# Substitutions in a minibinder against a Sphingobacterium lipoprotein chaperone

The target was a lipoprotein chaperone from Sphingobacterium.

Target sequence: MKKHGWLLLLSFLLFLSGQQGYAQNDAAKALLNKVSQKYNSYKTIQASFTLAVKQANGGSHADAGTLYLDKANNKYQVSTKNQVLISDSKTQWNIMKAEQEVEVSEASNSTAEINPTNIFTFYTSGFKYALAGAEKVKGMNLSVVELSPVDSKRNYTKIKLRINKTNNQIYDTTVFDKSGNRYTYTLTSQEGNKSLPSSLFTFNKNNYKGFDIVDLR

Starting binder, the first template: MLFILFIIFILRILYVPYLRRRRDDDDDEDDEERYEEALSFAYEFFSLFYGDDEDAFYEFLERRRRR

Predicted starting complex, target first:
């Protein structure tokens, strides 16, 4: 984690960077607050996503996955091609499918904890906001919002969000880092407040027969 | 919203210690290469969230390893 000084720099840069885009910034921030309120209202989230990384050196990386989140009980499952991470709030299972191994650890460790509350409030502060027009994608009319971090020490220069204003859901997000890499994720499906069976948040070894289980607790 | 990218970061961070153990137990050059690639990729995501700070990155990995 960066040292505590970045919070002071963030506050200072917010003060300096607000001069030219106040009216447009206000509208963009208001839209993001509505988006944040929508996601914060969900007790559960089920989503499918894709990730595309375009590296500055010409390399690329792609992934796809699903997310099941029970916010009230701090339980989750994330599944990608090669990895599944499951937590029932006490225990975490890190399943490496290609290597046929499961690592078991305590979920309440501070190092690798996913905290949905913090993640969904991420973009409501610390940025300069701009409306950047509209785009049509697959019949959806999307508003484009660009976020520039006020803290100049962030390793990214811009975040581009494309938002469906009809339902206040994010279609995709692209992060532009200072090294020239681009990280794009797209929510290919998303459902809030769907009833999720508890079996999603437990490890069932019958689904992973032959896997080596390594208990790191 | 960077939620998905943070989840991918966590997945990569959890994968690095596994590959290191495999590299240490194995003389296979492919395992060393996979470890180095995984380490580099995990650092890309780390720097996105915490800035370009190698010392902080290895400290973050060391705290995960103690578990």
């Amino acid at each position: 984690m960066k040292k505590h000084g970045w919070l002071l720099l963030l506050s200072f840069l917010l003060f300096l960077s607000g001069q030219q885009g106040y009216a447009q910034n206000d509208a963009a921030k208001a839209l993001l607050n509505k988006v944040s309120q929508k996601y914060n209202s969900y007790k559960t989230i089920q989503a499918s996503f894709t990730l595309a990384v375009k590296q500055a050196n010409g390399g690329s990386h792609a992934d796809a996955g699903t997310l099941y989140l029970d916010k009230a009980n701090n339980k989750y499952q994330v599944s990608t091609k090669n990895q599944v991470l499951i937590s029932d709030s006490k225990t975490q299972w890190n399943i490496m499918k290609a290597e046929q191994e499961v690592e078991v650890s305590e979920a309440s460790n501070s190092t690798a904890e996913i905290n949905p509350t913090n993640i969904f409030t991420f973009y409501t502060s610390g940025f300069k906001y701009a409306l950047a027009g509209a785009e049509k994608v697959k019949g959806m009319n999307l508003s484009v919002v660009e976020l520039s971090p006020v803290d100049s020490k962030r390793n990214y220069t811009k975040i581009k969000l494309r938002i469906n204003k009809t339902n206040n859901q994010i279609y995709d997000t692209t992060v532009f880092d200072k090294s020239g890499n681009r990280y794009t994720y797209t929510l290919t499906s998303q459902e809030g407040n769907k009833s999720l069976p508890s079996s999603l948040f437990t490890f069932n070894k019958n689904n992973y027969k032959g896997f080596d289980i390594v208990d790191l607790r | 919203m960077l939620f998905i990218l943070f989840i991918i970061f966590i997945l990569r961070i959890l994968y690095v210690p596994y590959l290191r153990r495999r590299r240490d137990d194995d003389d296979d050059e492919d395992d060393e290469e996979r470890y180095e690639e995984a380490l580099s990729f995990a650092y890309e995501f780390f720097s996105l969230f915490y800035g370009d700070d190698e010392d902080a990155f290895y400290e973050f990995l060391e705290r995960r390893r103690r578990r």

All structures here were modeled, and every effect on binding is a prediction drawn from them, not a measurement.

## The end of helix 1 and the face of helix 2

For this binder, R to N at position 21 with Y to W at position 50 was predicted to hinder binding severely. In the template, R21 formed salt bridges with target E101 and E103, while Y50 had no steady partner. The mutant could not be placed reliably. A short, neutral asparagine cannot pair charges, a plausible cost, though the tryptophan may have contributed.

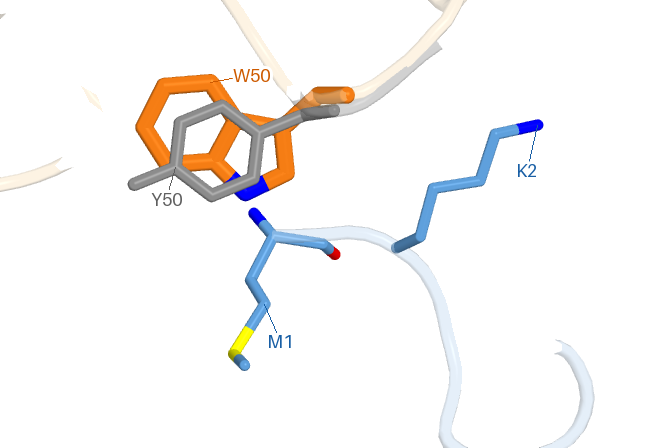
Y to W at position 50, overlaid on the template's pose near target M1 and K2, with the old side chain gray, the new one orange and target residues blue. Dashes in these pictures mark polar contacts in a single prediction; the discussion ignores those that don't recur across predictions.

With L to A at position 14 and F to L at position 41, predicted affinity declined from the template's. Binder L14 had rested against target L85 and N94, and F41 against target H61. The mutant's pose was uncertain, but both substitutions removed hydrophobic bulk from contact sites.

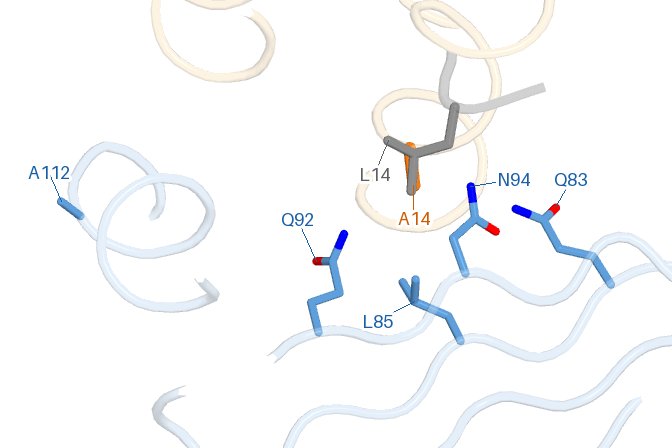
L to A at position 14, with target Q83, L85, Q92, N94 and A112.

Against the template, the mutant with R to I at position 34 and R to K at position 67 lost on predicted affinity. Binder R34 had only grazed target E99, and the terminal R67 lay against target N109. No dependable pose emerged, and such peripheral contacts did not explain the loss.

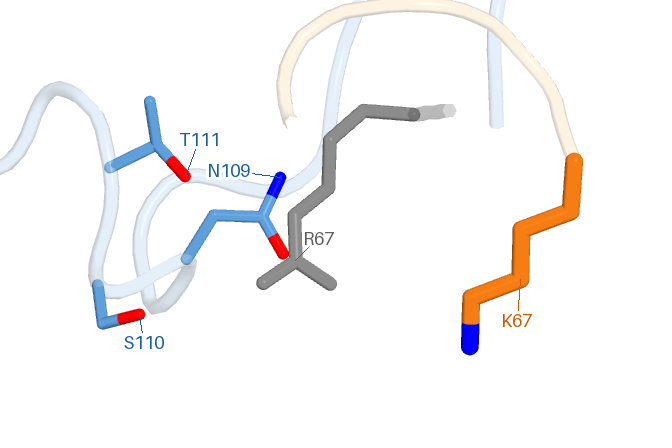
R to K at position 67, overlaid on the template's pose near target N109, S110 and T111.

Carrying R to F at position 12 and F to L at position 49, the binder was predicted to bind worse. Its R12 had hydrogen-bonded to target H61 and paired with D63, which phenylalanine cannot do. Binder F49 had bonded to target R154 through its backbone, which leucine could in principle match. Without a trustworthy pose, the cause remained open.

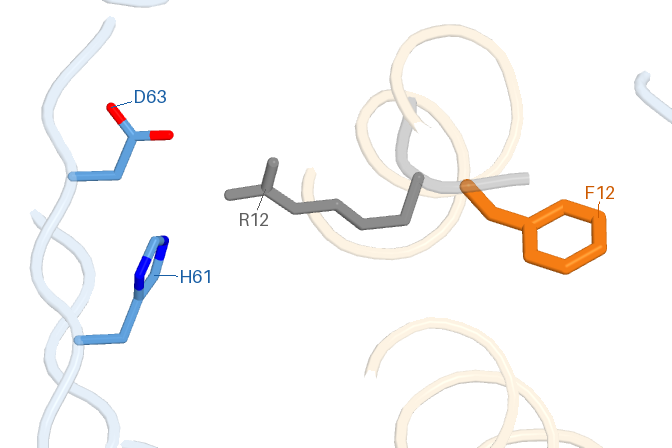
R to F at position 12, overlaid on the template's pose near target H61 and D63.

## The body of helix 1

What L to K at position 11 and Y to N at position 18 produced was much weaker predicted binding. Binder L11 had sat against target Q83 and L85, and Y18 across target M96, E99 and E101. The mutant found no convincing placement. A charge beside a target leucine and the loss of a broad ring could each have been costly.

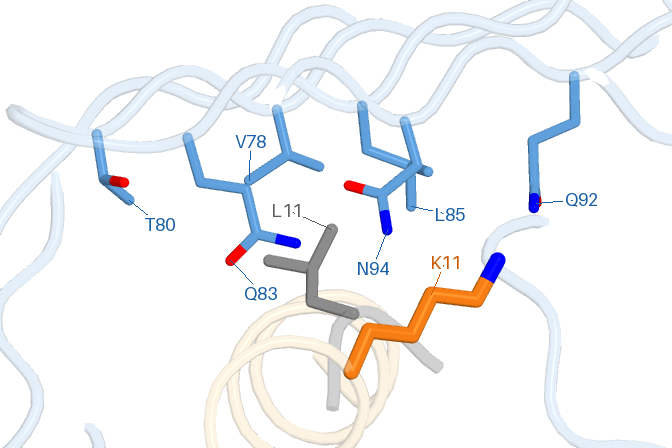
L to K at position 11, with target V78, T80, Q83, L85, Q92 and N94.

Once F to Y at position 6 and F to L at position 41 were in place, the binder was predicted to bind far more tightly, and this mutant became the template. Binder F6 had brushed target E113; Y6 lightly touched A112 through I114, and L41 kept the contact with target H61. Elsewhere, binder Y18 and E44 gained hydrogen bonds to target E101 and H61, respectively, while some polar links lapsed, including binder R12's to target D63. The gain may have reflected a resettling of the interface. L41 had also appeared in a weaker mutant, so its effect could not be read alone.

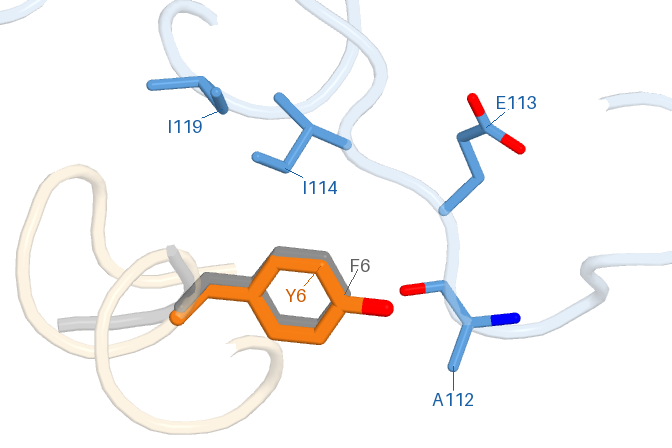
F to Y at position 6, with target A112, E113, I114 and I119.

L to M at position 11 with E to A at position 44 helped predicted binding, and both were carried into the template. Binder M11 kept leucine's contacts with target V78, Q83 and L85, including the backbone hydrogen bond to Q83. Position 44 gave up hydrogen bonds to target Q55 and H61 and made a backbone bond to Y183. Flexible methionine and small alanine may have eased the fit, as binder M1, L2 and F3 also found new contacts.

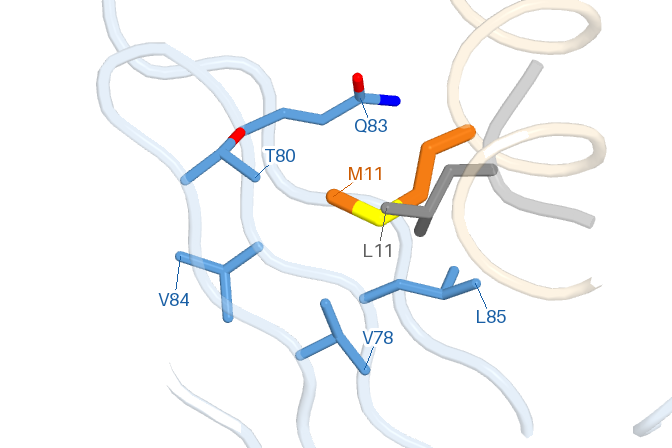
L to M at position 11, with target V78, T80, Q83, V84 and L85.

For I to T at position 13 with Y to R at position 18, predicted affinity fell steeply, and the pose was unresolved. Binder I13 had no regular partner, whereas Y18 lay over target M96, E99, E101 and E103, hydrogen-bonding to the last two. Arginine might seem suited to those glutamates, but both replacements of Y18 accompanied large losses, suggesting that the ring and hydroxyl mattered more than charge.

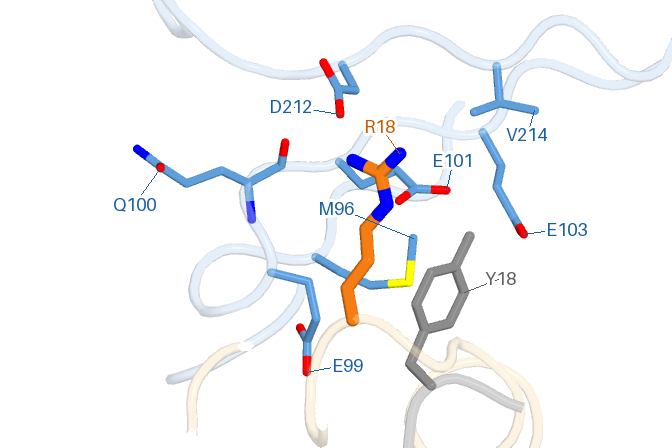
Y to R at position 18, overlaid on the template's pose near target M96, E99, E101 and E103.

The mutant with I to A at position 7 and R to I at position 12 roughly tied the template on predicted affinity and was not kept. Binder I7 had packed against target Y76 and V78, while A7 merely skimmed V78 and I114. Position 12 lost only a faint touch on target Q83. Binder F3 picked up target L67, perhaps compensating.

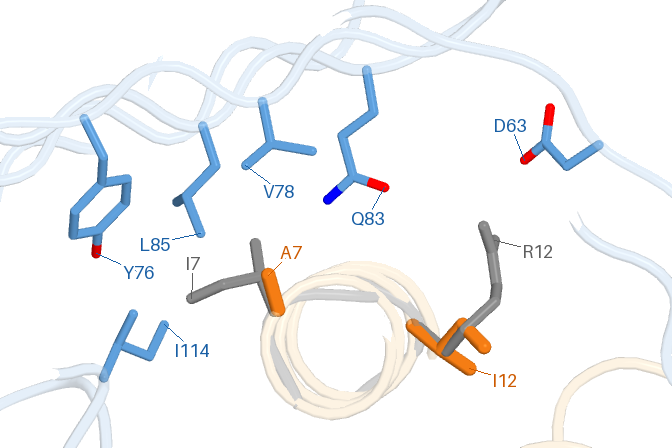
I to A at position 7 and R to I at position 12, with target D63, Y76, V78, Q83 and I114.

## The first turns of helix 1

Carrying F to L at position 3 and R to D at position 12, the binder was expected to bind much worse. Its F3 had nestled among target L69, Y76, N115, P116 and I119; L3 kept P116 and I119 and gained I114, but lost the others. Binder M1 also lost its backbone bond to target Y185. Position 12 stayed marginal, so an underfilled pocket seemed likelier, although an effect of the new acid was not excluded.

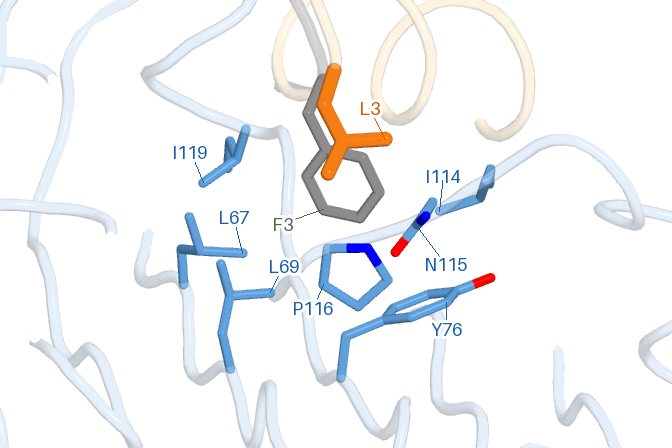
F to L at position 3, with target L67, L69, Y76, I114, P116 and I119.

L to M at position 5 with S to Y at position 40 produced far weaker modeled binding. Binder L5 had contacted target V175, Y183 and Y185, but M5 retained only Y185. Binder Y40 exchanged serine's hydrogen bonds to target Q55 for one to N181. Either change could have unseated the binder's M1, which again lost its bond to target Y185.

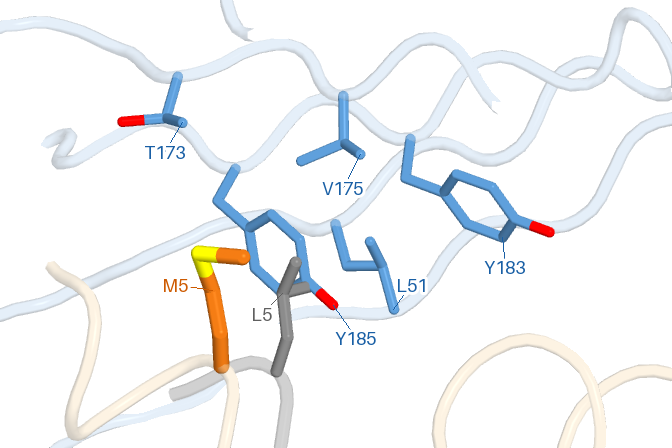
L to M at position 5, with target L51, T173, V175, Y183 and Y185.

With Y to P at position 6 and F to S at position 49, the binder was predicted to bind much more loosely, and in a different pose. In the template, Y6 lay along target S110, T111 and I114, and F49 also leaned on I114. Binder P6 met target Y185 instead, and S49 had no lasting contact. Proline probably distorted helix 1, while serine removed a hydrophobic support.

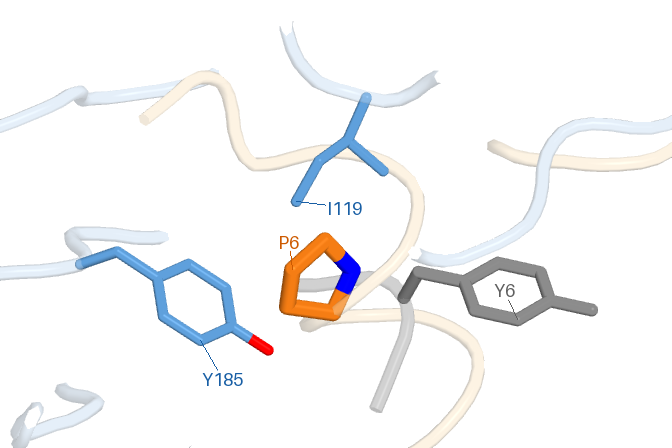
Y to P at position 6, with the template laid onto the new pose near target I119 and Y185.

## Helix 2 and the helix 1 core

F to M at position 45 with R to Y at position 67 was about neutral for predicted binding, so the template stayed. Binder M45 kept target Y183 but lost V53, and Y67 only brushed target L216, where arginine had packed. Binder R12 regained its salt bridge to target D63, possibly offsetting those losses.

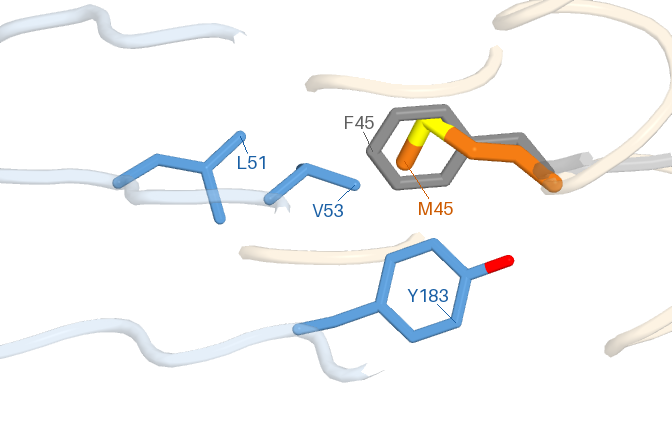
F to M at position 45, with target L51, V53 and Y183.

For I to K at position 4 with F to L at position 45, computed affinity dropped sharply, and no credible pose was found. Binder I4 had sat among target F49, L67 and Y185, and F45 against target V53 and Y183. Since position 45 had seemed to tolerate methionine, burying a lysine was the stronger suspect.

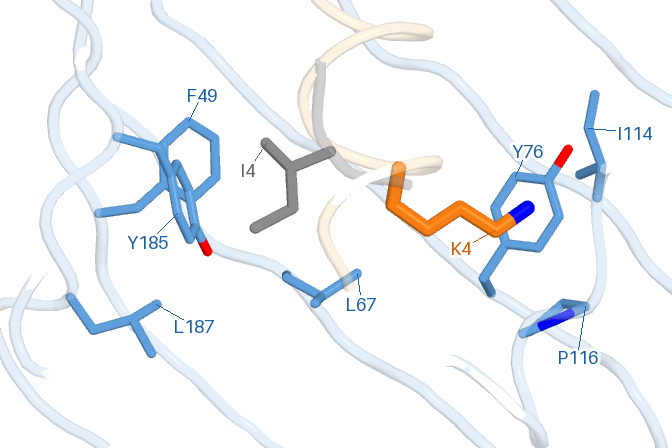
I to K at position 4, with target F49, L67, Y76, Y185 and L187.

The mutant with L to I at position 2 and L to F at position 41 lost heavily to the template on predicted affinity. Binder I2 kept target F122 but lost I114, and F41 kept target V53 while trading H61 for Y183. The nearby bonds from binder S40 to target Q55 and binder A44 to target Y183 vanished. The restored ring may have shifted helix 2, though isoleucine's different branching could also have mattered.

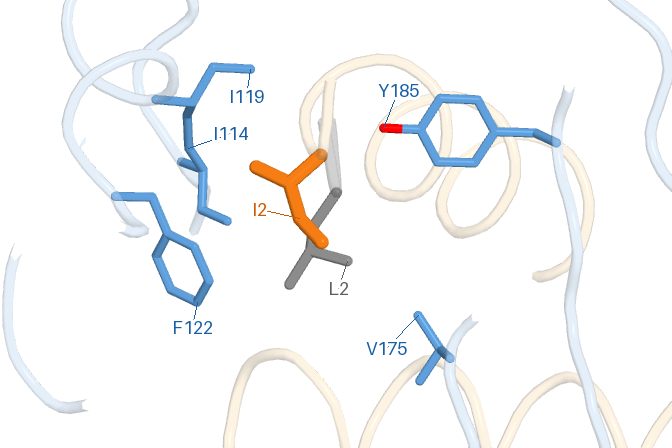
L to I at position 2, with target I114, I119, F122, V175 and Y185.

Carrying I to A at position 10 and A to T at position 44, the binder was predicted to bind much like the template, which was retained. Position 10 made only glancing contact, with target L85 before and A112 after. Binder T44 kept the backbone bond to target Y183, added a hydrogen bond to Q55 and packed against N181 and Y183, without evident net benefit.

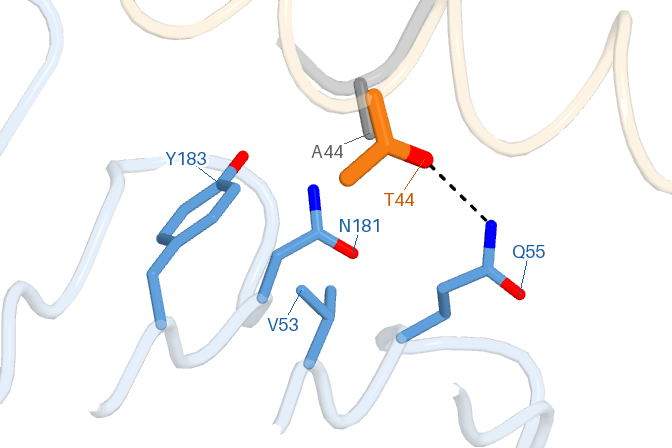
A to T at position 44, with target V53, Q55, N181 and Y183.

Y to F at position 6 with M to L at position 11, both reversions, gave much weaker predicted binding and no reliable pose. Binder Y6 had lain along the target's S110, T111 and I114, where its hydroxyl presumably suited the polar loop, and M11 against target V78, Q83 and L85. At least one of them appeared important, but their shares were not separated.

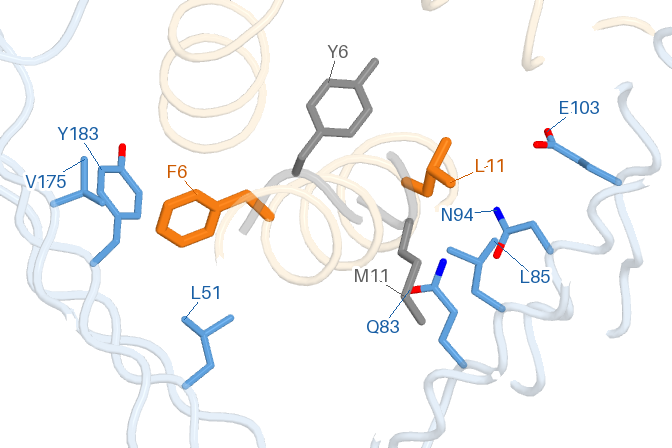
Y to F at position 6 and M to L at position 11, with target L51, Q83, L85, N94, V175 and Y183.

## The assembled interface

The best design overall was the last template, carrying F to Y at position 6, L to M at position 11, F to L at position 41 and E to A at position 44. Its interface was modeled with confidence, and its predicted binding was far better than the starting binder's.

Final sequence: MLFILYIIFIMRILYVPYLRRRRDDDDDEDDEERYEEALSLAYAFFSLFYGDDEDAFYEFLERRRRR

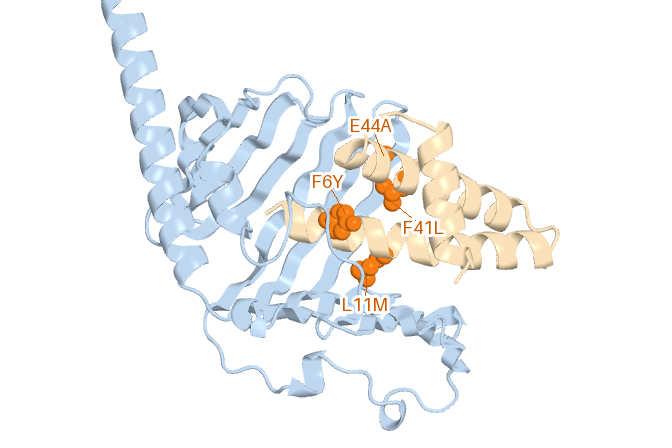
The final complex, with the target pale blue, the binder pale orange and side chains that differ from the start as orange spheres.

Every mutant carried paired substitutions, so preferences at single positions remained inferences. The predictions favored a hydrophobic start to helix 1: binder L2 against target I114 and F122, an aromatic F3 between target L69, Y76 and P116, I4 against target F49 and L67, and L5 against target V175, Y183 and Y185. Further along, they favored binder Y6 at the target's polar loop, M11 by target V78 and L85, L14 by target N94, and Y18 and R21 at the glutamates around target E101.

On helix 2, the models favored a small polar binder S40 by target Q55, leucine at position 41, alanine or threonine at 44, and hydrophobic side chains at 45 and 49. Binder positions 7, 10, 12 and 67 looked more forgiving in the later template. The predictions argued against charges at binder positions 4 and 11, proline early in helix 1, and giving up the rings of F3 or Y18.